The target is the anti-sigma factor antagonist from Rubrobacter xylanophilus.

Target sequence: MEPERREAAGGPEEKNVSGYRELGRLDGLAAVELLPEGELDIESAEDFRRTFERLLGSGAAHFFVNLGGVVYMDSTGLGSLMQLYRRAREAGGSARFYDLRPEVREIFRLTHLDRIIEVDQTREAVLSAAGKRGLKKG

Starting binder sequence: GRMTLREIIEALKEINPAKDPEVFQELKEALEELAEDDGDELAGALAANAKLFAKSIHKMSDEQVKADWDDFVAFFEDFLKEREAAEQ

Structure prediction before any mutation:
């Protein structure tokens, strides 16, 4: 006999699976926080893509991308962030990037992406603004 | 005259930077001219990111290069579409 049980240790509202966390709903669409760590290069960018594609397929559309754990990024890593930005908007949602470390922030500055998308934010500011836009748990 | 950003993006869609390095270089230079001469921030961002993309090509198969390149160009085209829509 195999008992059915929930795998989330902290409860159903907070699922802290490797690399992401559920935040609730925004504009009726599911919202998640992505927490990549370490290097975002050719191999780890592929894993990152698989993660957000699975979440999109499950109905997530608002992606809160916490870059505070990312210490290095090459063009494949940057490309995966651009792809997520596009995919989220195609789903009717959004992607937000925040808590950039200095090394990663410099990549955005050198590529001028900081001039066309907002990246100079803290997690607190991003979540506060989303709350004002209606981000709600459940 | 000089290529518009729309014309450059359409040309970028038609190349593989691993297979068409001379055309790629010409299009990057055209973007840099738009950024410098016209202050076009989107062209500047596209040029800078294309340079970074080029540094990684040797680590990728031609198929990987083209797929990632298409996503990369599409990202910038989406911003151009928004700009074009706002101009109407």
């Amino acid at each position: 006999m195999e008992p059915e049980r929930r795998e989330a240790a902290g409860g159903p509202e907070e699922k802290n699976v490797s690399g992401y966390r559920e935040l609730g709903r925004l504009d009726g669409l599911a919202a998640v926080e992505l927490l990549p760590e370490g290097e975002l290069d050719i191999e780890s960018a592929e894993d990152f893509r698989r993660t957000f594609e699975r979440l999109l397929g499950s109905g997530a559309a608002h992606f809160f991308v916490n870059l505070g754990g990312v210490v290095y990024m090459d063009s494949t890593g940057l490309g995966s962030l651009m792809q997520l930005y596009r995919r989220a908007r195609e789903a009717g949602g959004s992607a937000r990037f925040y808590d950039l470390r200095p090394e990663v922030r410099e990549i955005f500055r050198l590529t001028h992406l900081d001039r066309i998308i907002e990246v100079d934010q803290t997690r607190e500011a991003v979540l506060s603004a989303a709350g004002k836009r209606g981000l709600k748990k459940g | 005259g000089r290529m518009t950003l729309r014309e450059i993006i359409e040309a970028l869609k038609e190349i593989n930077p691993a297979k068409d390095p001379e055309v790629f270089q010409e299009l990057k230079e055209a973007l840099e001219e738009l950024a410098e001469d016209d202050g076009d921030e989107l062209a500047g961002a596209l040029a800078a990111n294309a340079k970074l993309f080029a540094k990684s090509i040797h680590k990728m198969s031609d198929e990987q290069v083209k797929a990632d390149w298409d996503d990369f160009v599409a990202f910038f085209e989406d911003f151009l579409k928004e700009r074009e829509a706002a101009e109407q």

All structures and binding effects described here were predicted by computer rather than measured.

## Round 1: positions 45 and 71

With serine in place of the binder's Ala45 and leucine in place of its Asp71, predicted binding surpassed that of the starting design. Ala45, in the third helix, had rested against the target's His112. Serine kept that contact, reached Ile116 and hydrogen-bonded to the backbone of Thr111. In the fourth helix, leucine packed against the target's Gln83, which aspartate had only grazed. Either mutation could have helped, and both were carried forward as the running best.

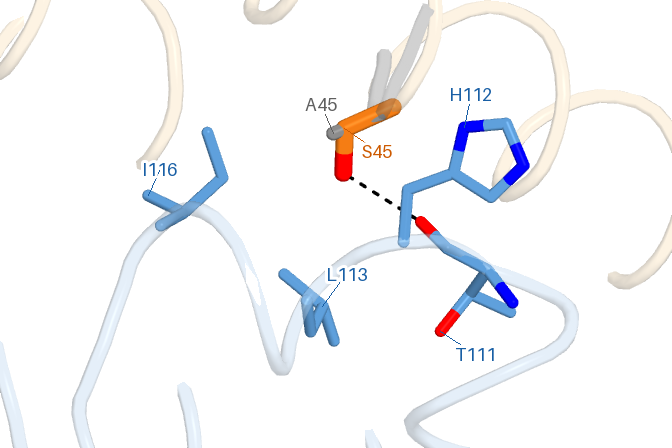
Serine (orange) in place of Ala45 (gray), with the target's Thr111, His112, Leu113 and Ile116 in blue. Only one of the repeated predictions is pictured each time, with dashes for its possible hydrogen bonds; a bond that most other predictions lack is treated as absent in the text.

## Round 2: positions 59 and 75

Leucine in place of Lys59 and aspartate in place of Phe75 were predicted to make the binder stick far less tightly, and no reliable complex emerged. Lys59 had merely brushed the target's Ile42, whereas Phe75 had lain against its Met82, Tyr85, Arg86 and Leu113. Putting a short, charged side chain into that largely nonpolar site was the likelier cause. Neither mutation was kept.

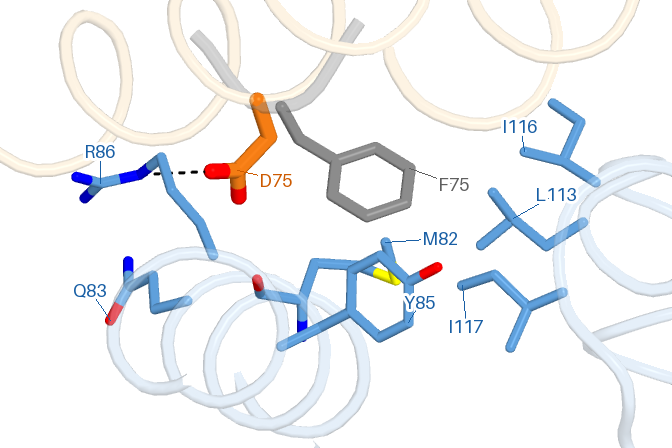
Aspartate in place of Phe75, with target residues including Met82, Tyr85, Arg86 and Leu113.

## Round 3: positions 71 and 82

With the running best as the baseline, lysine in place of Leu71 and glutamine in place of Glu82 sharply lowered predicted affinity. Lysine still touched the target's Gln83 but brought a positive charge near its Arg49. Neutral glutamine gave up the salt bridge that Glu82 had made with the target's Arg89. Both changes seemed ill suited to an arginine-rich surface, and the pair was discarded.

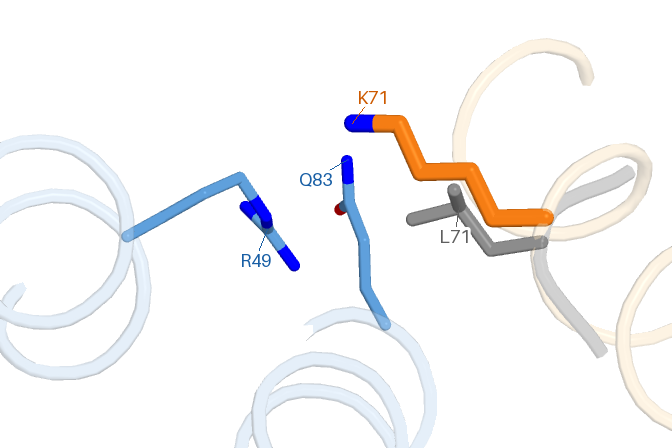
Lysine in place of Leu71, with the target's Arg49 and Gln83.

## Round 4: position 60

Predicted binding by the variant with leucine in place of Met60 trailed far behind that of the running best. This loop methionine had only skimmed the target's Ile42 and Thr76, too little to explain the drop. Elsewhere, the binder's Leu52, Phe72 and Phe76 lost contact with the target's Ser75, Gly79 and Met82, respectively, so the branched leucine may have shifted how the helices sat. Methionine stayed.

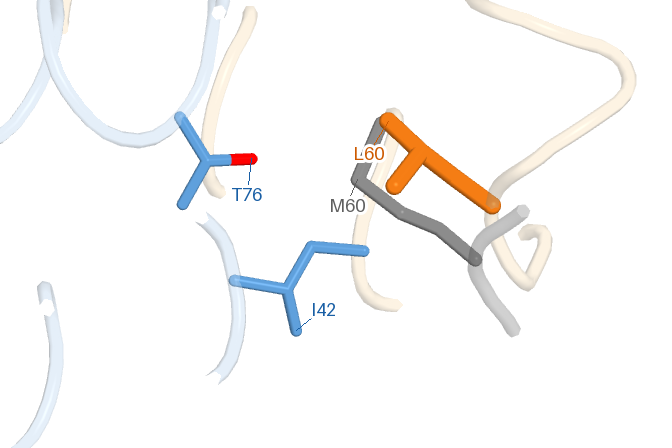
Leucine in place of Met60, with the target's Ile42 and Thr76.

## Round 5: positions 52 and 75

Threonine in place of Leu52 and tyrosine in place of Phe75 made the binder stick much less tightly in the prediction, which could not place it with confidence. Leu52 had packed against the target's Ser75 and Thr111, and threonine offered less nonpolar bulk. Tyrosine added a hydroxyl to the ring beside the target's Met82 and Leu113, where it may have lacked a hydrogen-bonding partner. The effects could not be separated, and both mutations were dropped.

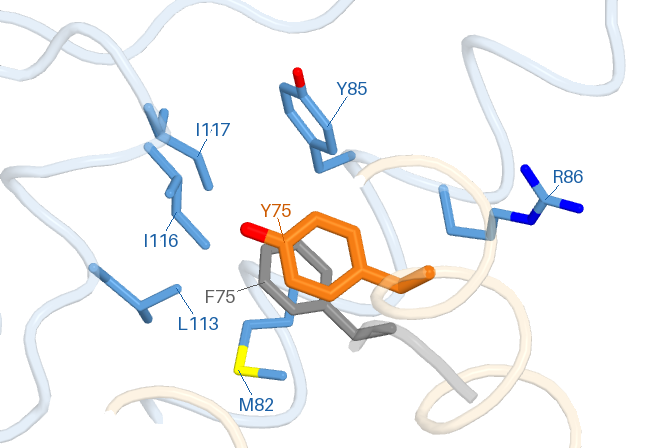
Tyrosine in place of Phe75, with target residues including Met82, Tyr85, Arg86 and Leu113.

## Round 6: positions 56 and 76

Asparagine in place of Ser56 and lysine in place of Phe76 greatly lowered computed affinity from the baseline of the running best. Asparagine preserved serine's hydrogen bond to the target's Ser75, added one to Thr76 and touched Asp74. Lysine, however, abandoned the packing of Phe76 against the target's Met82 and Leu113, and the binder's Asn49 lost its hydrogen bond to the target's Thr111 backbone. The lost hydrophobic contact probably outweighed the polar gain. The running best stood.

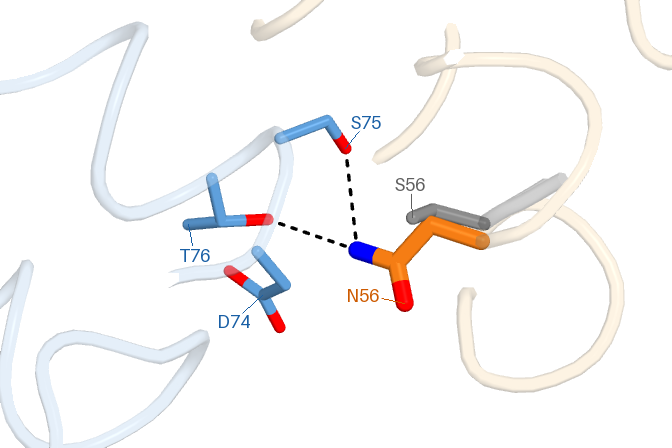
Asparagine in place of Ser56, with the target's Asp74, Ser75 and Thr76.

## Round 7: position 78

With glutamate in place of Asp78, modelled binding fell well short of that of the running best. Aspartate, in the fourth helix, had formed a salt bridge with the target's Arg86. Glutamate still touched that arginine but lost the bridge, and its charge lay near the target's Glu90. Reach evidently mattered as well as charge, so aspartate was retained.

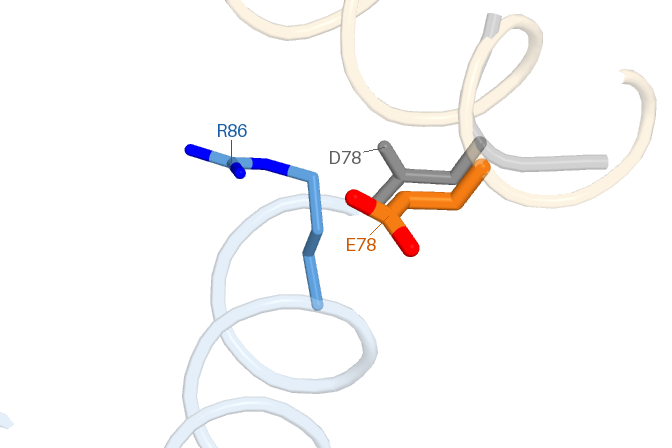
Glutamate in place of Asp78, with the target's Arg86.

## Round 8: positions 41, 49 and 71

Isoleucine in place of Glu41, serine in place of Asn49 and glutamate in place of Leu71 were together predicted to make the binder stick more tightly. Isoleucine packed against the target's Arg115, which Glu41 had scarcely reached. Serine gave up asparagine's hydrogen bond to the target's Thr111 backbone. Glu71 kept leucine's contact with the target's Gln83 and added a salt bridge to Arg86. That bridge was a plausible, though unproven, source of the gain. All three mutations entered the running best.

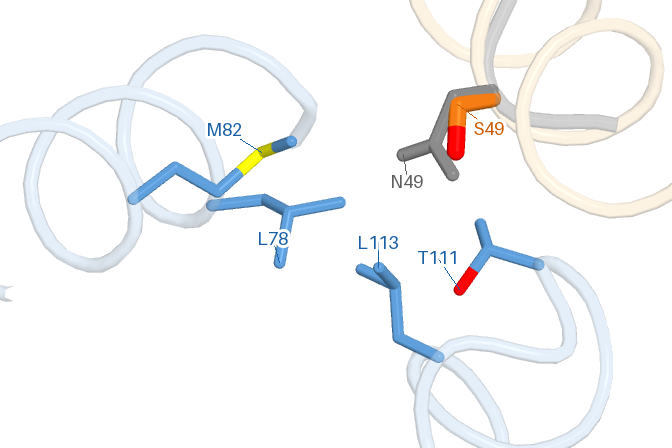
Serine in place of Asn49, with the target's Leu78, Met82, Thr111 and Leu113.

## Round 9: positions 49 and 72

Aspartate in place of Ser49 and threonine in place of Phe72 kept predicted affinity near the baseline. Like serine, aspartate made only glancing contacts around the target's Thr111 and Leu113. Phe72 had covered the target's Ser75, Leu78, Gly79 and Met82, while threonine hardly reached Met82. The contacts did not explain why losing so much packing cost so little. The running best was unchanged.

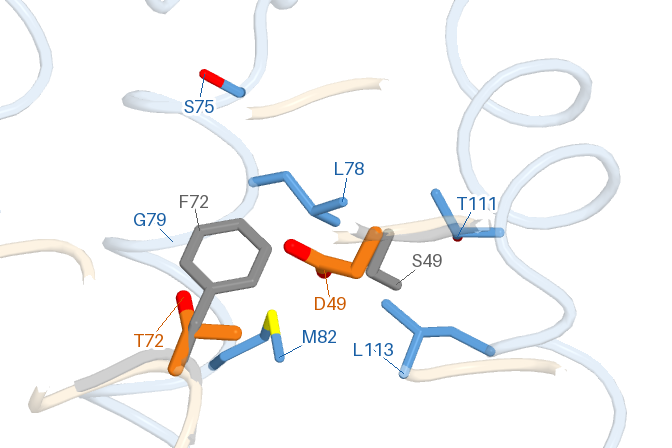
Threonine in place of Phe72 and aspartate in place of Ser49, with target residues including Ser75, Leu78, Met82 and Thr111.

## Round 10: position 75

Computed binding by the variant with tryptophan in place of Phe75 trailed that of the running best. The larger ring kept phenylalanine's contacts and extended to the target's Ile117, but the binder's Ser45 lost touch with the target's Ile116. The extra bulk may have disturbed the neighboring fit, and phenylalanine remained.

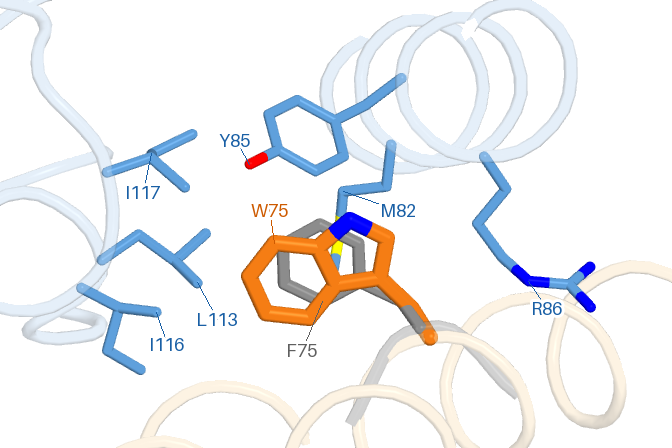
Tryptophan in place of Phe75, with target residues including Met82, Tyr85, Leu113 and Ile117.

## Round 11: position 75

Put simply, methionine in place of Phe75 was predicted to loosen the binder's hold. Methionine reached the target's Met82, Arg86 and Leu113 but missed Tyr85, and the binder's Phe72 and Ser45 also lost packing. Taken with the tryptophan result, this suggested that the site needed phenylalanine's shape as well as its nonpolar character. Methionine was not adopted.

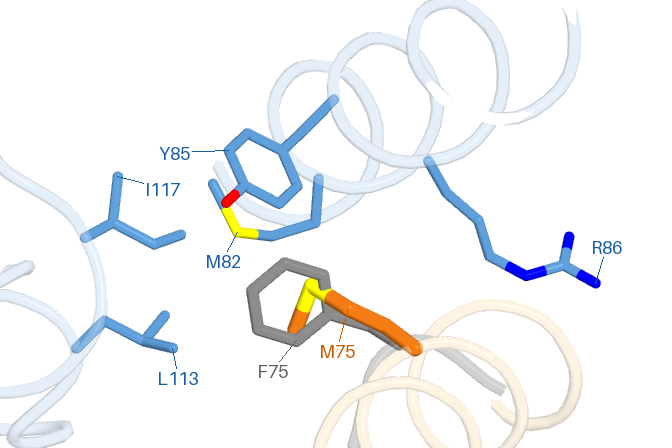
Methionine in place of Phe75, with target residues including Met82, Tyr85, Arg86 and Leu113.

## Round 12: positions 41, 75 and 76

Relative to the running best, valine in place of Ile41, tyrosine in place of Phe75 and glutamate in place of Phe76 steeply lowered predicted affinity, leaving the binding mode uncertain. Valine shortened a side chain that had touched the target's Arg115. The other mutations brought a hydroxyl and a charge to positions that had packed against its Met82 and Leu113, probably the greater disruption. None was carried forward.

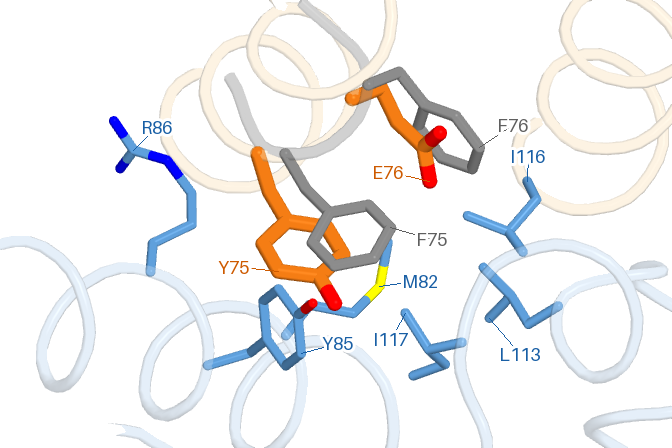
Tyrosine in place of Phe75 and glutamate in place of Phe76, laid onto the earlier design's pose, with target residues including Met82, Tyr85 and Leu113.

## Round 13: position 76

With methionine in place of Phe76, predicted binding lagged behind that of the running best. Methionine settled against the target's Ile116 instead of Met82 and Leu113, and the binder's Phe72 came away from the target's Ser75. A flexible chain apparently could not cover the patch as the ring had, so Phe76 was kept.

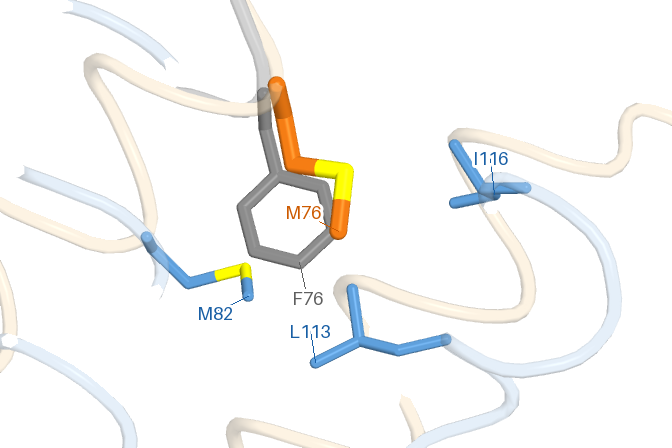
Methionine in place of Phe76, with the target's Met82, Leu113 and Ile116.

## Round 14: position 52

Phenylalanine in place of Leu52 was predicted to make the binder stick more tightly. By this stage, leucine packed only against the target's Ser75. The ring kept that contact and spread from the third helix to the target's Asp74, Leu78, Ile107, Leu110 and Thr111, while the binder's Ala48 gained contact with the target's His112. Phenylalanine seemed to occupy a largely hydrophobic pocket that leucine had left underfilled. This variant became the running best.

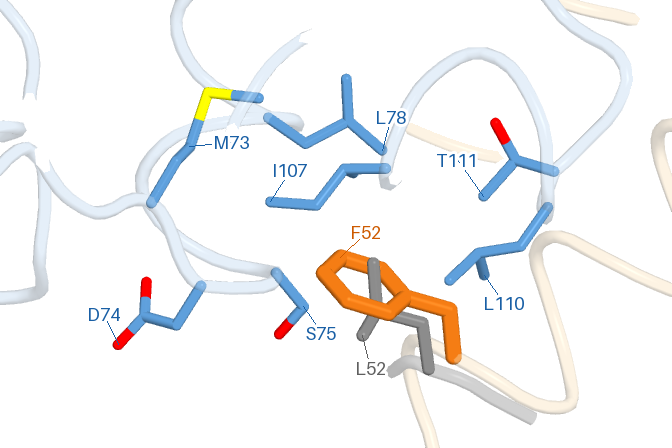
Phenylalanine in place of Leu52, with target residues including Ser75, Leu78, Ile107, Leu110 and Thr111.

## Round 15: position 44

With the running best as the baseline, aspartate in place of Gly44 left computed affinity about level. Glycine had hardly met the target's His112, whereas aspartate hydrogen-bonded to it and formed a salt bridge with Arg115. These bonds may have only repaid the cost of pulling polar groups away from water. Glycine stayed.

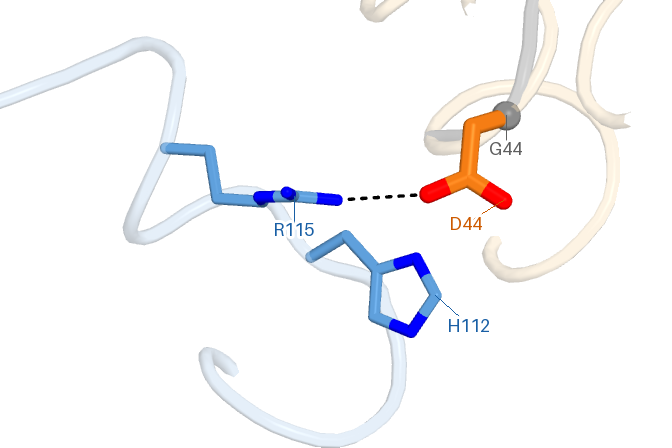
Aspartate in place of Gly44, with the target's His112 and Arg115.

## Round 16: positions 41, 71 and 79

With glutamate in place of Ile41, aspartate in place of Glu71 and leucine in place of Phe79, predicted binding trailed that of the running best. Position 41 made little contact with either side chain. Asp71 paired with the target's Arg49 but surrendered glutamate's contacts with Gln83 and Arg86. Leucine lost the packing of Phe79 against the target's Tyr85, Ile116 and Ile117. Either loss could have accounted for the decline, and the mutations were set aside.

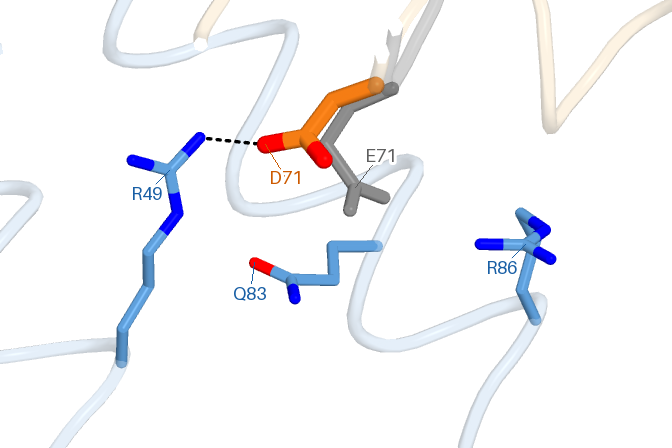
Aspartate in place of Glu71, with the target's Arg49, Gln83 and Arg86.

## The final design

The best design overall came from round 14 and differed from the start by Ile41, Ser45, Ser49, Phe52 and Glu71. Its interface was modelled with confidence, and its predicted binding far surpassed that of the starting design.

Final binder sequence: GRMTLREIIEALKEINPAKDPEVFQELKEALEELAEDDGDILAGSLAASAKFFAKSIHKMSDEQVKADWDEFVAFFEDFLKEREAAEQ

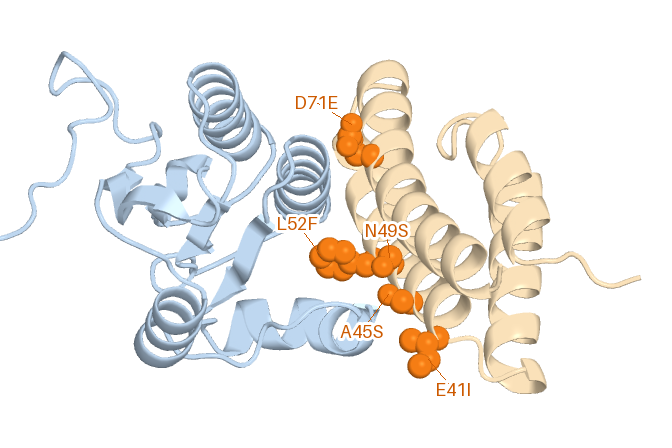
The whole final complex, with the target in pale blue, the binder in pale orange and the side chains that differ from the start as orange spheres.

## What the target wants from a binder

The predictions favored an aromatic core carried on the binder's third and fourth helices. Phe52 filled the site by the target's Leu78, Ile107 and Leu110, and was the only gain traced to a single mutation. Phe75 and Phe76 covered the target's Met82 and Leu113, and every variant that replaced either fared worse. Phe79 extended this packing to the target's Tyr85, Ile116 and Ile117, while Phe72 appeared more dispensable.

Around that core, the predictions favored acidic side chains of suitable length: Glu71 and Asp78 facing the target's Arg86, and Glu82 facing its Arg89. The small hydroxyl side chains of Ser45 and Ser56 suited the target's Thr111 backbone and Ser75, respectively, although neither was tested alone.

The changes to avoid, on these predictions, were polar or charged groups at binder positions 52, 75 and 76, a positive charge at 71, glutamate at 78 and leucine at 60. Added contacts were favored most clearly where they filled nonpolar space without disturbing the packing nearby.